# Shaping a nanobody against a Rhizobium multiple sugar transport system ATP-binding protein

Target sequence: MDLYKNPANLFVAAFIGSPAMNLLGGTVDAEGGEAAARLTDGTAIRIAQDRKVKRGQLIKNGLRPEHLGTGKAGTALAGQTPLVGPTGAQTHIIFNLAGQPVTAIVVGEYPQRYGALFQANISAEQVHVFDRDTGVAL

Starting nanobody: DVQLQESGGGLVQAGGSLRLSCAASGSTSGIYIRGWWRQAPGKEREFVARILGEDKITLADSVKGRFTISIDSAENTLALQMNRLKPEDTAVYYCFAVTQQLYWGQGTQVTVSS

Predicted starting complex, target first:
Amino acid sequence: MDLYKNPANLFVAAFIGSPAMNLLGGTVDAEGGEAAARLTDGTAIRIAQDRKVKRGQLIKNGLRPEHLGTGKAGTALAGQTPLVGPTGAQTHIIFNLAGQPVTAIVVGEYPQRYGALFQANISAEQVHVFDRDTGVAL
Amino acid sequence: DVQLQESGGGLVQAGGSLRLSCAASGSTSGIYIRGWWRQAPGKEREFVARILGEDKITLADSVKGRFTISIDSAENTLALQMNRLKPEDTAVYYCFAVTQQLYWGQGTQVTVSS
Repeated sequence: MDLYKNPANLFVAAFIGSPAMNLLGGTVDAEGGEAAARLTDGTAIRIAQDRKVKRGQLIKNGLRPEHLGTGKAGTALAGQTPLVGPTGAQTHIIFNLAGQPVTAIVVGEYPQRYGALFQANISAEQVHVFDRDTGVAL
Repeated sequence: DVQLQESGGGLVQAGGSLRLSCAASGSTSGIYIRGWWRQAPGKEREFVARILGEDKITLADSVKGRFTISIDSAENTLALQMNRLKPEDTAVYYCFAVTQQLYWGQGTQVTVSS
């Protein structure tokens, strides 16, 4: 099993990758009739529809920083950013999503705008879903 | 910091309408998300609606076509227009706002009788 692409649980997921996977608590809900992870700020993160989830299930969503981009495809995630850290070919952005810090990696230079609203996008196929209580991949 | 105060709840018959308001005060210039959650007795809280900025609206599937959400920027108030109310809409409705932190109001009761 490819531990990067298909971690069996949230502990393996958190260990594999640099920077570490973002882990966001949420509840399984519906958005436009499809399964999604609902965050406390109302954000609905679209997840792959073949996941073994039930409406109301408490989950952790895994978002790898390198899969969060500034394009238009996938789920839009927005939050204020107090910190931007360029690294030459990449910019590491930390932004606040539903009260939690989330790291995104943007290719190339990103203009520094302290406190500005940052938006990233992620495809449903790149969202990892773990049961909150057991940590098992779903 | 941000303080939120809901108003406009009450008792209404099924099929009726109510308009909820949420007044924001304090350090409100940094608010970029406003919205509503609800909680019926003995049930988990349920997302209702939110606005990102002033125009990017998300509504829960259960309320689409019946509820609308809006901001009056001049009065710094968030509104939830609830039409064609059903008994399952009975709940305490909580306003929330997001800056660097997530803030909640105290809630307003909506009761829909059959």

The site spans strands and loops. Binder I33, W37, F47, R50, F96 and L102 gather around target R38 to T43, a stretch that includes the acidic D41. Binder Y32 and Q100 meet a patch around target Q80 and N96, while binder D61 reaches target A30 to G33.

Numbering is sequential along each chain, and changes always refer to the binder. All structures and outcomes here are computed, with no affinity measurements behind them. Each candidate is compared with the parent, the best design so far.

## Y32F+Q100F

Problem: Y32 rests against target G79, Q80 and L117, and both Y32 and Q100 hydrogen-bond to target N96. What is the binding verdict on two phenylalanines?

Solution: Unfavorable: much weaker predicted binding. F32 keeps the packing and F100 meets target Q80 and P82, but both hydrogen bonds vanish, which may contribute.

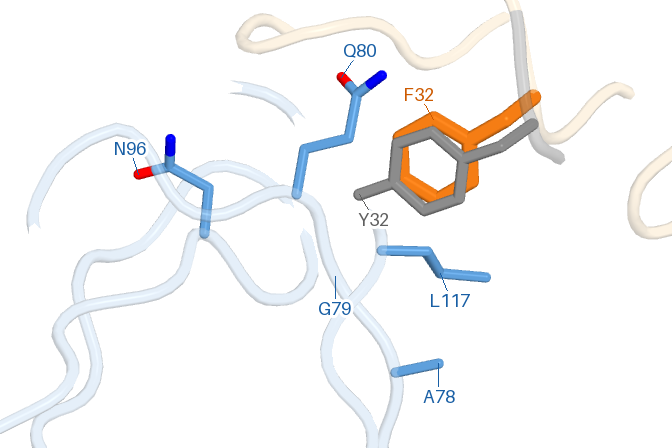
Y32F near target Q80, N96 and L117, with the old side chain gray, the new orange and target residues blue. Throughout, dashed lines are the polar contacts of just the one model drawn; only those that persist from model to model count as bonds in the text.

## G30H+Y32R

Problem: In CDR1, G30 grazes target Q80, which Y32 also contacts. Do these changes hurt?

Solution: Yes, predicted binding suffers badly. No reliable pose emerges, so the cause is unclear.

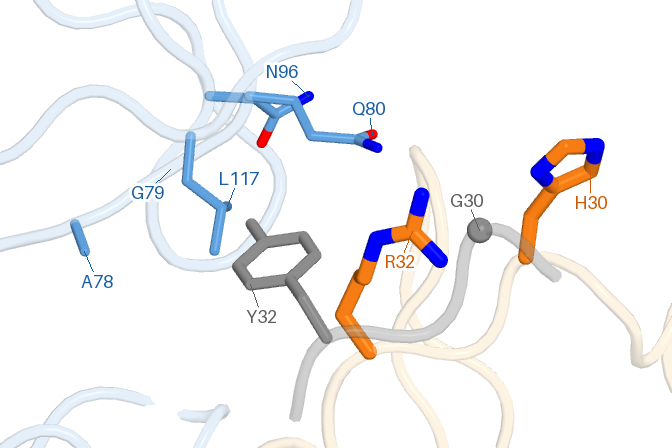
G30H+Y32R beside target G79, Q80 and L117.

## L52M+L102V

Problem: L52 in CDR2 brushes target A78, and L102 in CDR3 lies against target T40 and D41. What affinity change is expected?

Solution: An increase, making this the parent. V102 shifts to target A98, binder V98 meets target D41, and M52 remains peripheral. A better CDR3 fit may outweigh losing both hydrogen bonds to target N96, though neither change is tested alone.

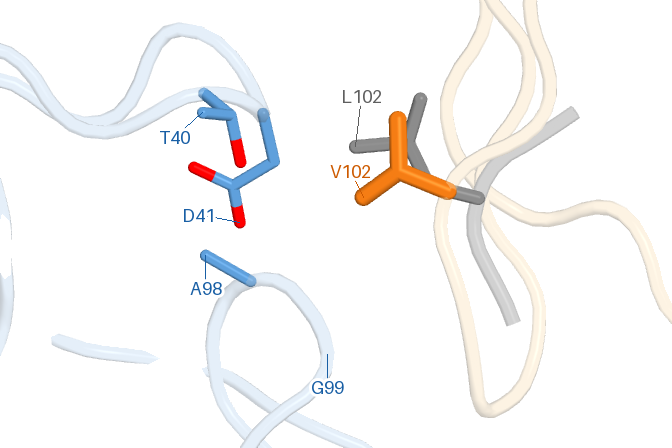
L102V among target T40, D41 and A98.

## R50K+F96V

Problem: R50 in CDR2 salt-bridges target D41 and hydrogen-bonds to its backbone and to target T43. F96 in CDR3 leans on the same aspartate. Verdict?

Solution: Highly detrimental in the prediction, with no dependable pose. Lysine may miss arginine's spread of hydrogen bonds, or valine may fit poorly.

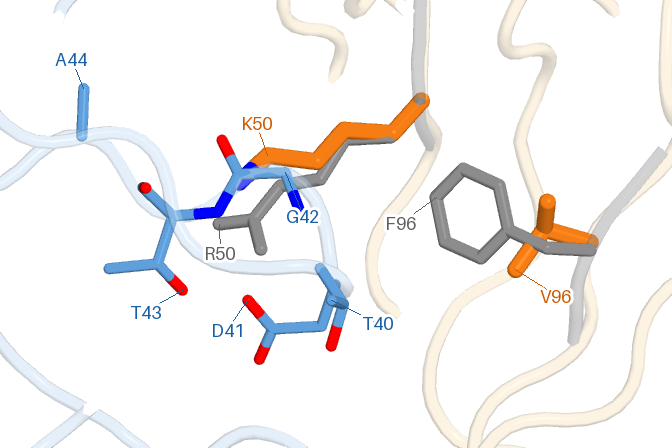
R50K+F96V overlaid on the parent's pose, near target D41 and T43.

## G30R+F96V

Problem: G30 skims target Q80, and F96 contacts target D41. Will this candidate engage more strongly?

Solution: No, it is predicted to bind far less strongly, and its placement is uncertain. The recurring F96V is a suspect, but is never isolated.

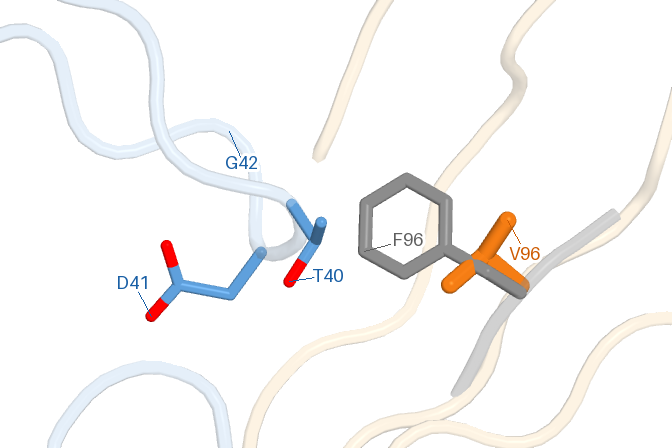
F96V overlaid on the parent's pose, near target T40, D41 and G42.

## Y32F+I33F

Problem: Y32 contacts target G79, Q80 and L117, and its CDR1 neighbor I33 touches target D41. What do phenylalanines here do to affinity?

Solution: They sharply lower predicted affinity. Both retain the old partners, so the contacts do not explain the loss.

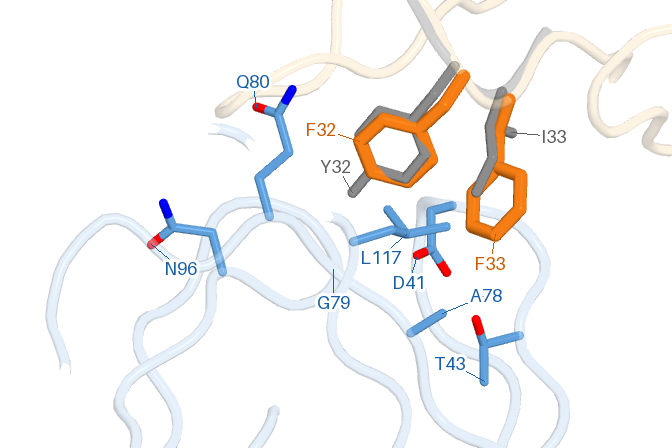
Y32F+I33F with target D41, Q80 and L117.

## I33K+M52T

Problem: I33 sits against target D41, while M52 only grazes target A78. What is the binding verdict?

Solution: Unfavorable: weaker predicted binding. K33 gains a salt bridge to target D41 and a hydrogen bond to the target A78 backbone. However, T52 has no stable contact and binder D61 loses its packing against target G32, possibly outweighing those gains.

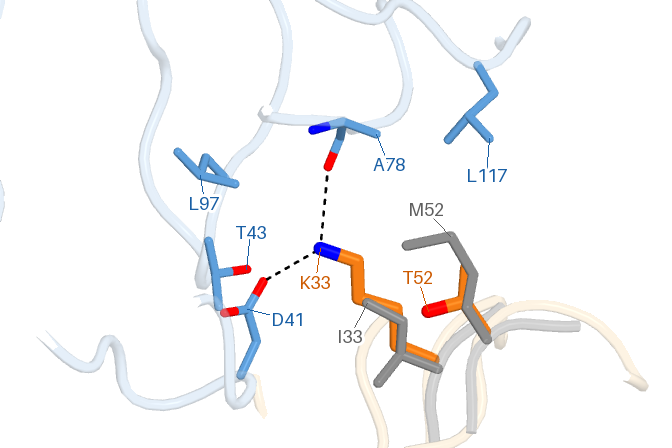
I33K+M52T near target D41 and A78.

## Y32N+I33K

Problem: Y32 covers target G79, Q80 and L117, and I33 meets target D41. Does making both polar hurt?

Solution: No, it helps predicted binding, and this becomes the parent. N32 keeps only target L117, while K33 again bonds to target D41 and A78. Binder M52 settles against target A78 and binder Q100 bonds to target Q80, although binder R50 loses its salt bridge. Lysine plausibly suits the acidic site, but the previous candidate shows that its companion change matters.

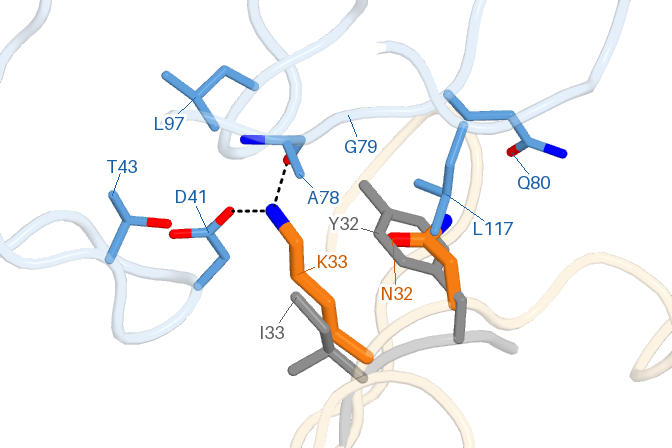
Y32N+I33K with target D41, A78 and L117.

## G30T+K33N

Problem: G30 brushes target Q80, and K33 links target D41 and A78. What affinity change is expected?

Solution: A large decrease. N33 offers target D41 only a hydrogen bond, and T30 finds no lasting partner. Binder N32, M52 and Q100 also lose contacts, suggesting that the long, charged lysine helps seat the wider interface.

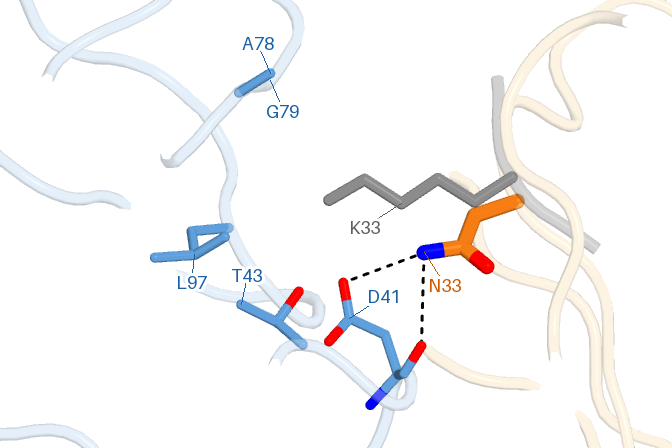
K33N near target D41 and A78.

## N32Y+Q100L

Problem: N32 touches target L117. Q100 in CDR3 hydrogen-bonds to target T81 and N96 and, through its own backbone, to target Q80. Verdict?

Solution: Detrimental to predicted binding. Y32 regains its broader packing and L100 meets target P82 and N96, but these contacts apparently cannot replace the lost hydrogen bonds.

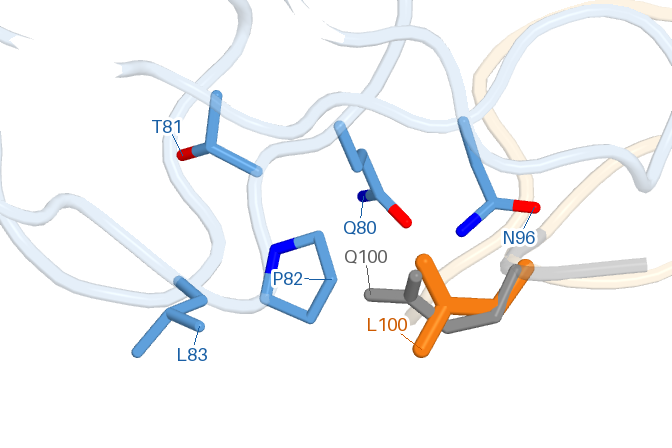
Q100L beside target T81, P82 and N96.

## N32L+Q100E

Problem: N32 rests on target L117, and Q100 bonds to target Q80, T81 and N96. Will these changes strengthen engagement?

Solution: No, modelled binding weakens. L32 adds target G79, but E100 merely skims target N96 and G99. Glutamate lacks glutamine's side-chain hydrogen-bond donor, a likely handicap here.

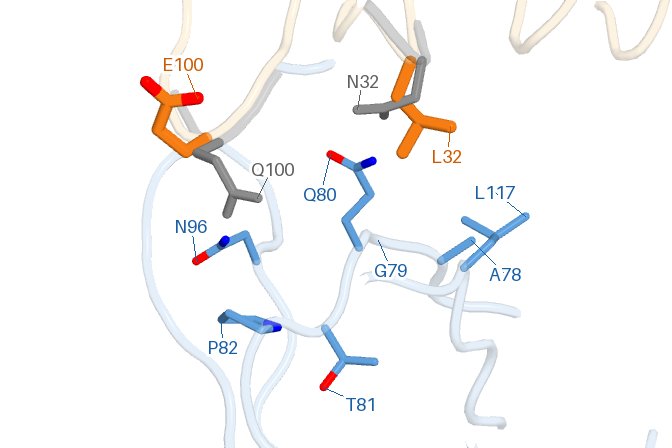
N32L+Q100E with target T81, N96 and L117.

## K33R+F96N

Problem: K33 and F96 both contact target D41, with K33 also bonding to target A78. What does this pair do to affinity?

Solution: It greatly lowers computed affinity. R33 keeps lysine's partners, and binder N96 bonds to the target T40 backbone in place of binder W37. Binder N32 and M52 lose their packing, perhaps displaced by the bulkier arginine.

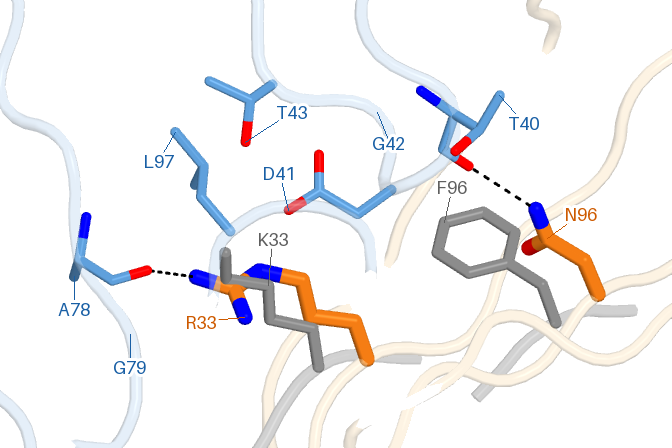
K33R+F96N near target T40, D41 and A78.

## F96N+Q100H

Problem: F96 leans on target D41, and Q100 bonds to target Q80, T81 and N96. What is the binding verdict?

Solution: Indifferent: no real predicted change, so the parent stays. H100 makes only faint contacts, while binder N96 again bonds to target T40. New packing by binder W37, M52 and W104 may compensate. Since F96N is tolerated here, K33R looks the likelier cause of the preceding loss.

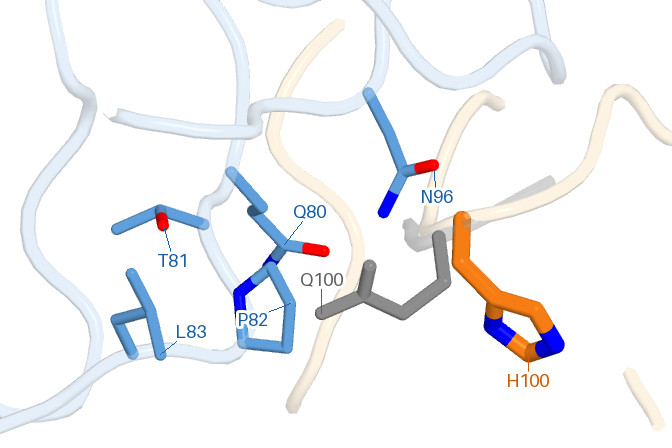
Q100H beside target Q80, T81 and N96.

## N32Y+F96H

Problem: N32 meets target L117, and F96 meets target D41. Do tyrosine and histidine hurt?

Solution: Yes, predicted binding suffers greatly. Without a trustworthy pose, contacts cannot say why, though both candidates restoring Y32 lose ground.

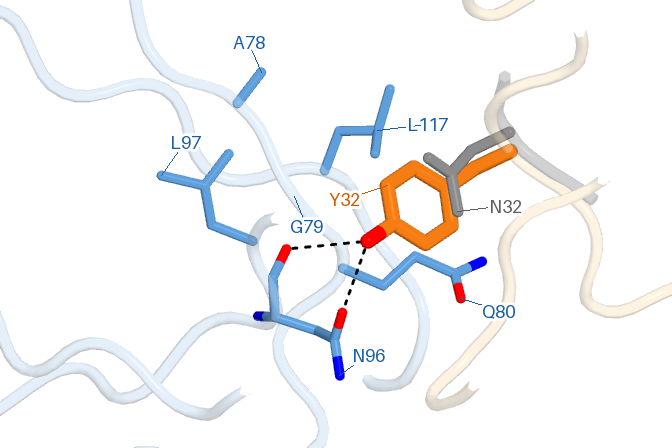
N32Y near target G79, Q80 and L117.

## R50H+V102W

Problem: R50 hydrogen-bonds to target D41 and T43, and V102 touches target A98. What affinity change is expected?

Solution: A steep decrease, with no reliable pose. Histidine may fall short of arginine's partners, or tryptophan may crowd the site.

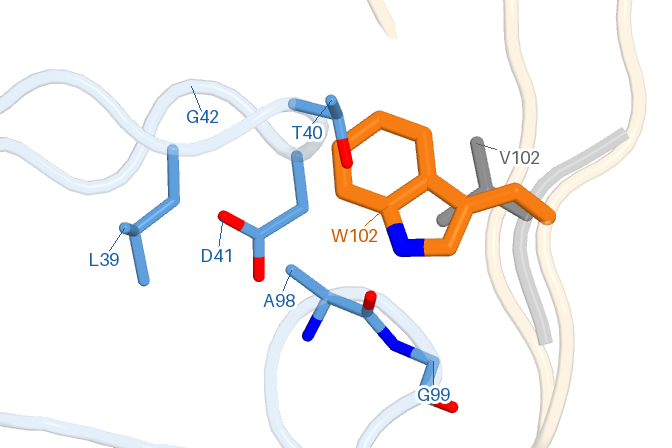
V102W overlaid on the parent's pose, near target T40, D41 and A98.

## V98K+Q100T

Problem: V98 lies against target D41, and Q100 bonds to target Q80, T81 and N96. Verdict on these CDR3 changes?

Solution: Strongly detrimental to modelled binding, leaving the pose unresolved. Another lysine may be unwelcome where binder K33 already pairs with the aspartate, and threonine may lack glutamine's reach.

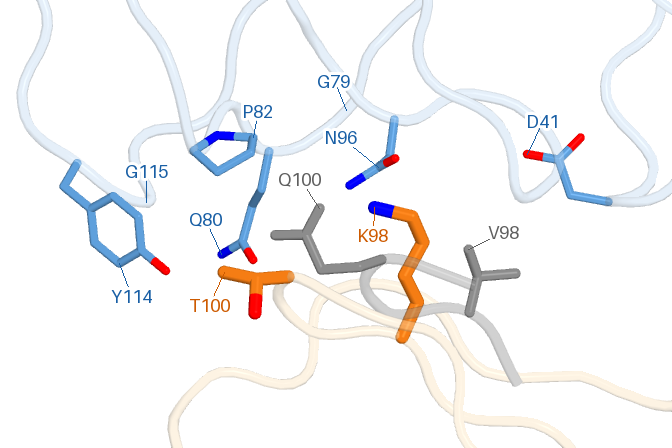
V98K+Q100T overlaid on the parent's pose, near target D41, Q80 and N96.

## What this target wants

The best design carries Y32N+I33K+L52M+L102V. It is predicted to bind better than the start, with a confidently modelled interface.

Final sequence: DVQLQESGGGLVQAGGSLRLSCAASGSTSGINKRGWWRQAPGKEREFVARIMGEDKITLADSVKGRFTISIDSAENTLALQMNRLKPEDTAVYYCFAVTQQVYWGQGTQVTVSS

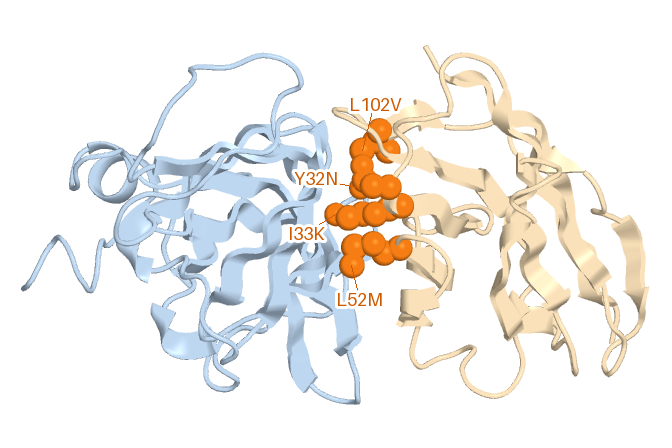
The final complex, with the target pale blue, the binder pale orange and changed side chains as orange spheres.

The predictions favor surrounding target D41 with binder K33 for charge pairing, R50 for hydrogen bonds, and F96 and V98 for packing. Binder framework residues W37, F47 and D61 also contribute contacts, but are never varied.

Elsewhere they favor a compact asparagine at binder position 32, methionine at 52 against target A78, a small valine at 102 against target A98, and glutamine at 100 to hydrogen-bond with target Q80, T81 and N96.

They disfavor candidates that replace binder R50 or K33, enlarge G30, or put phenylalanine at 32, valine at 96, lysine at 98, tryptophan at 102, or a hydrophobic or acidic residue at 100. Because the changes come in pairs, each single-position preference remains an inference.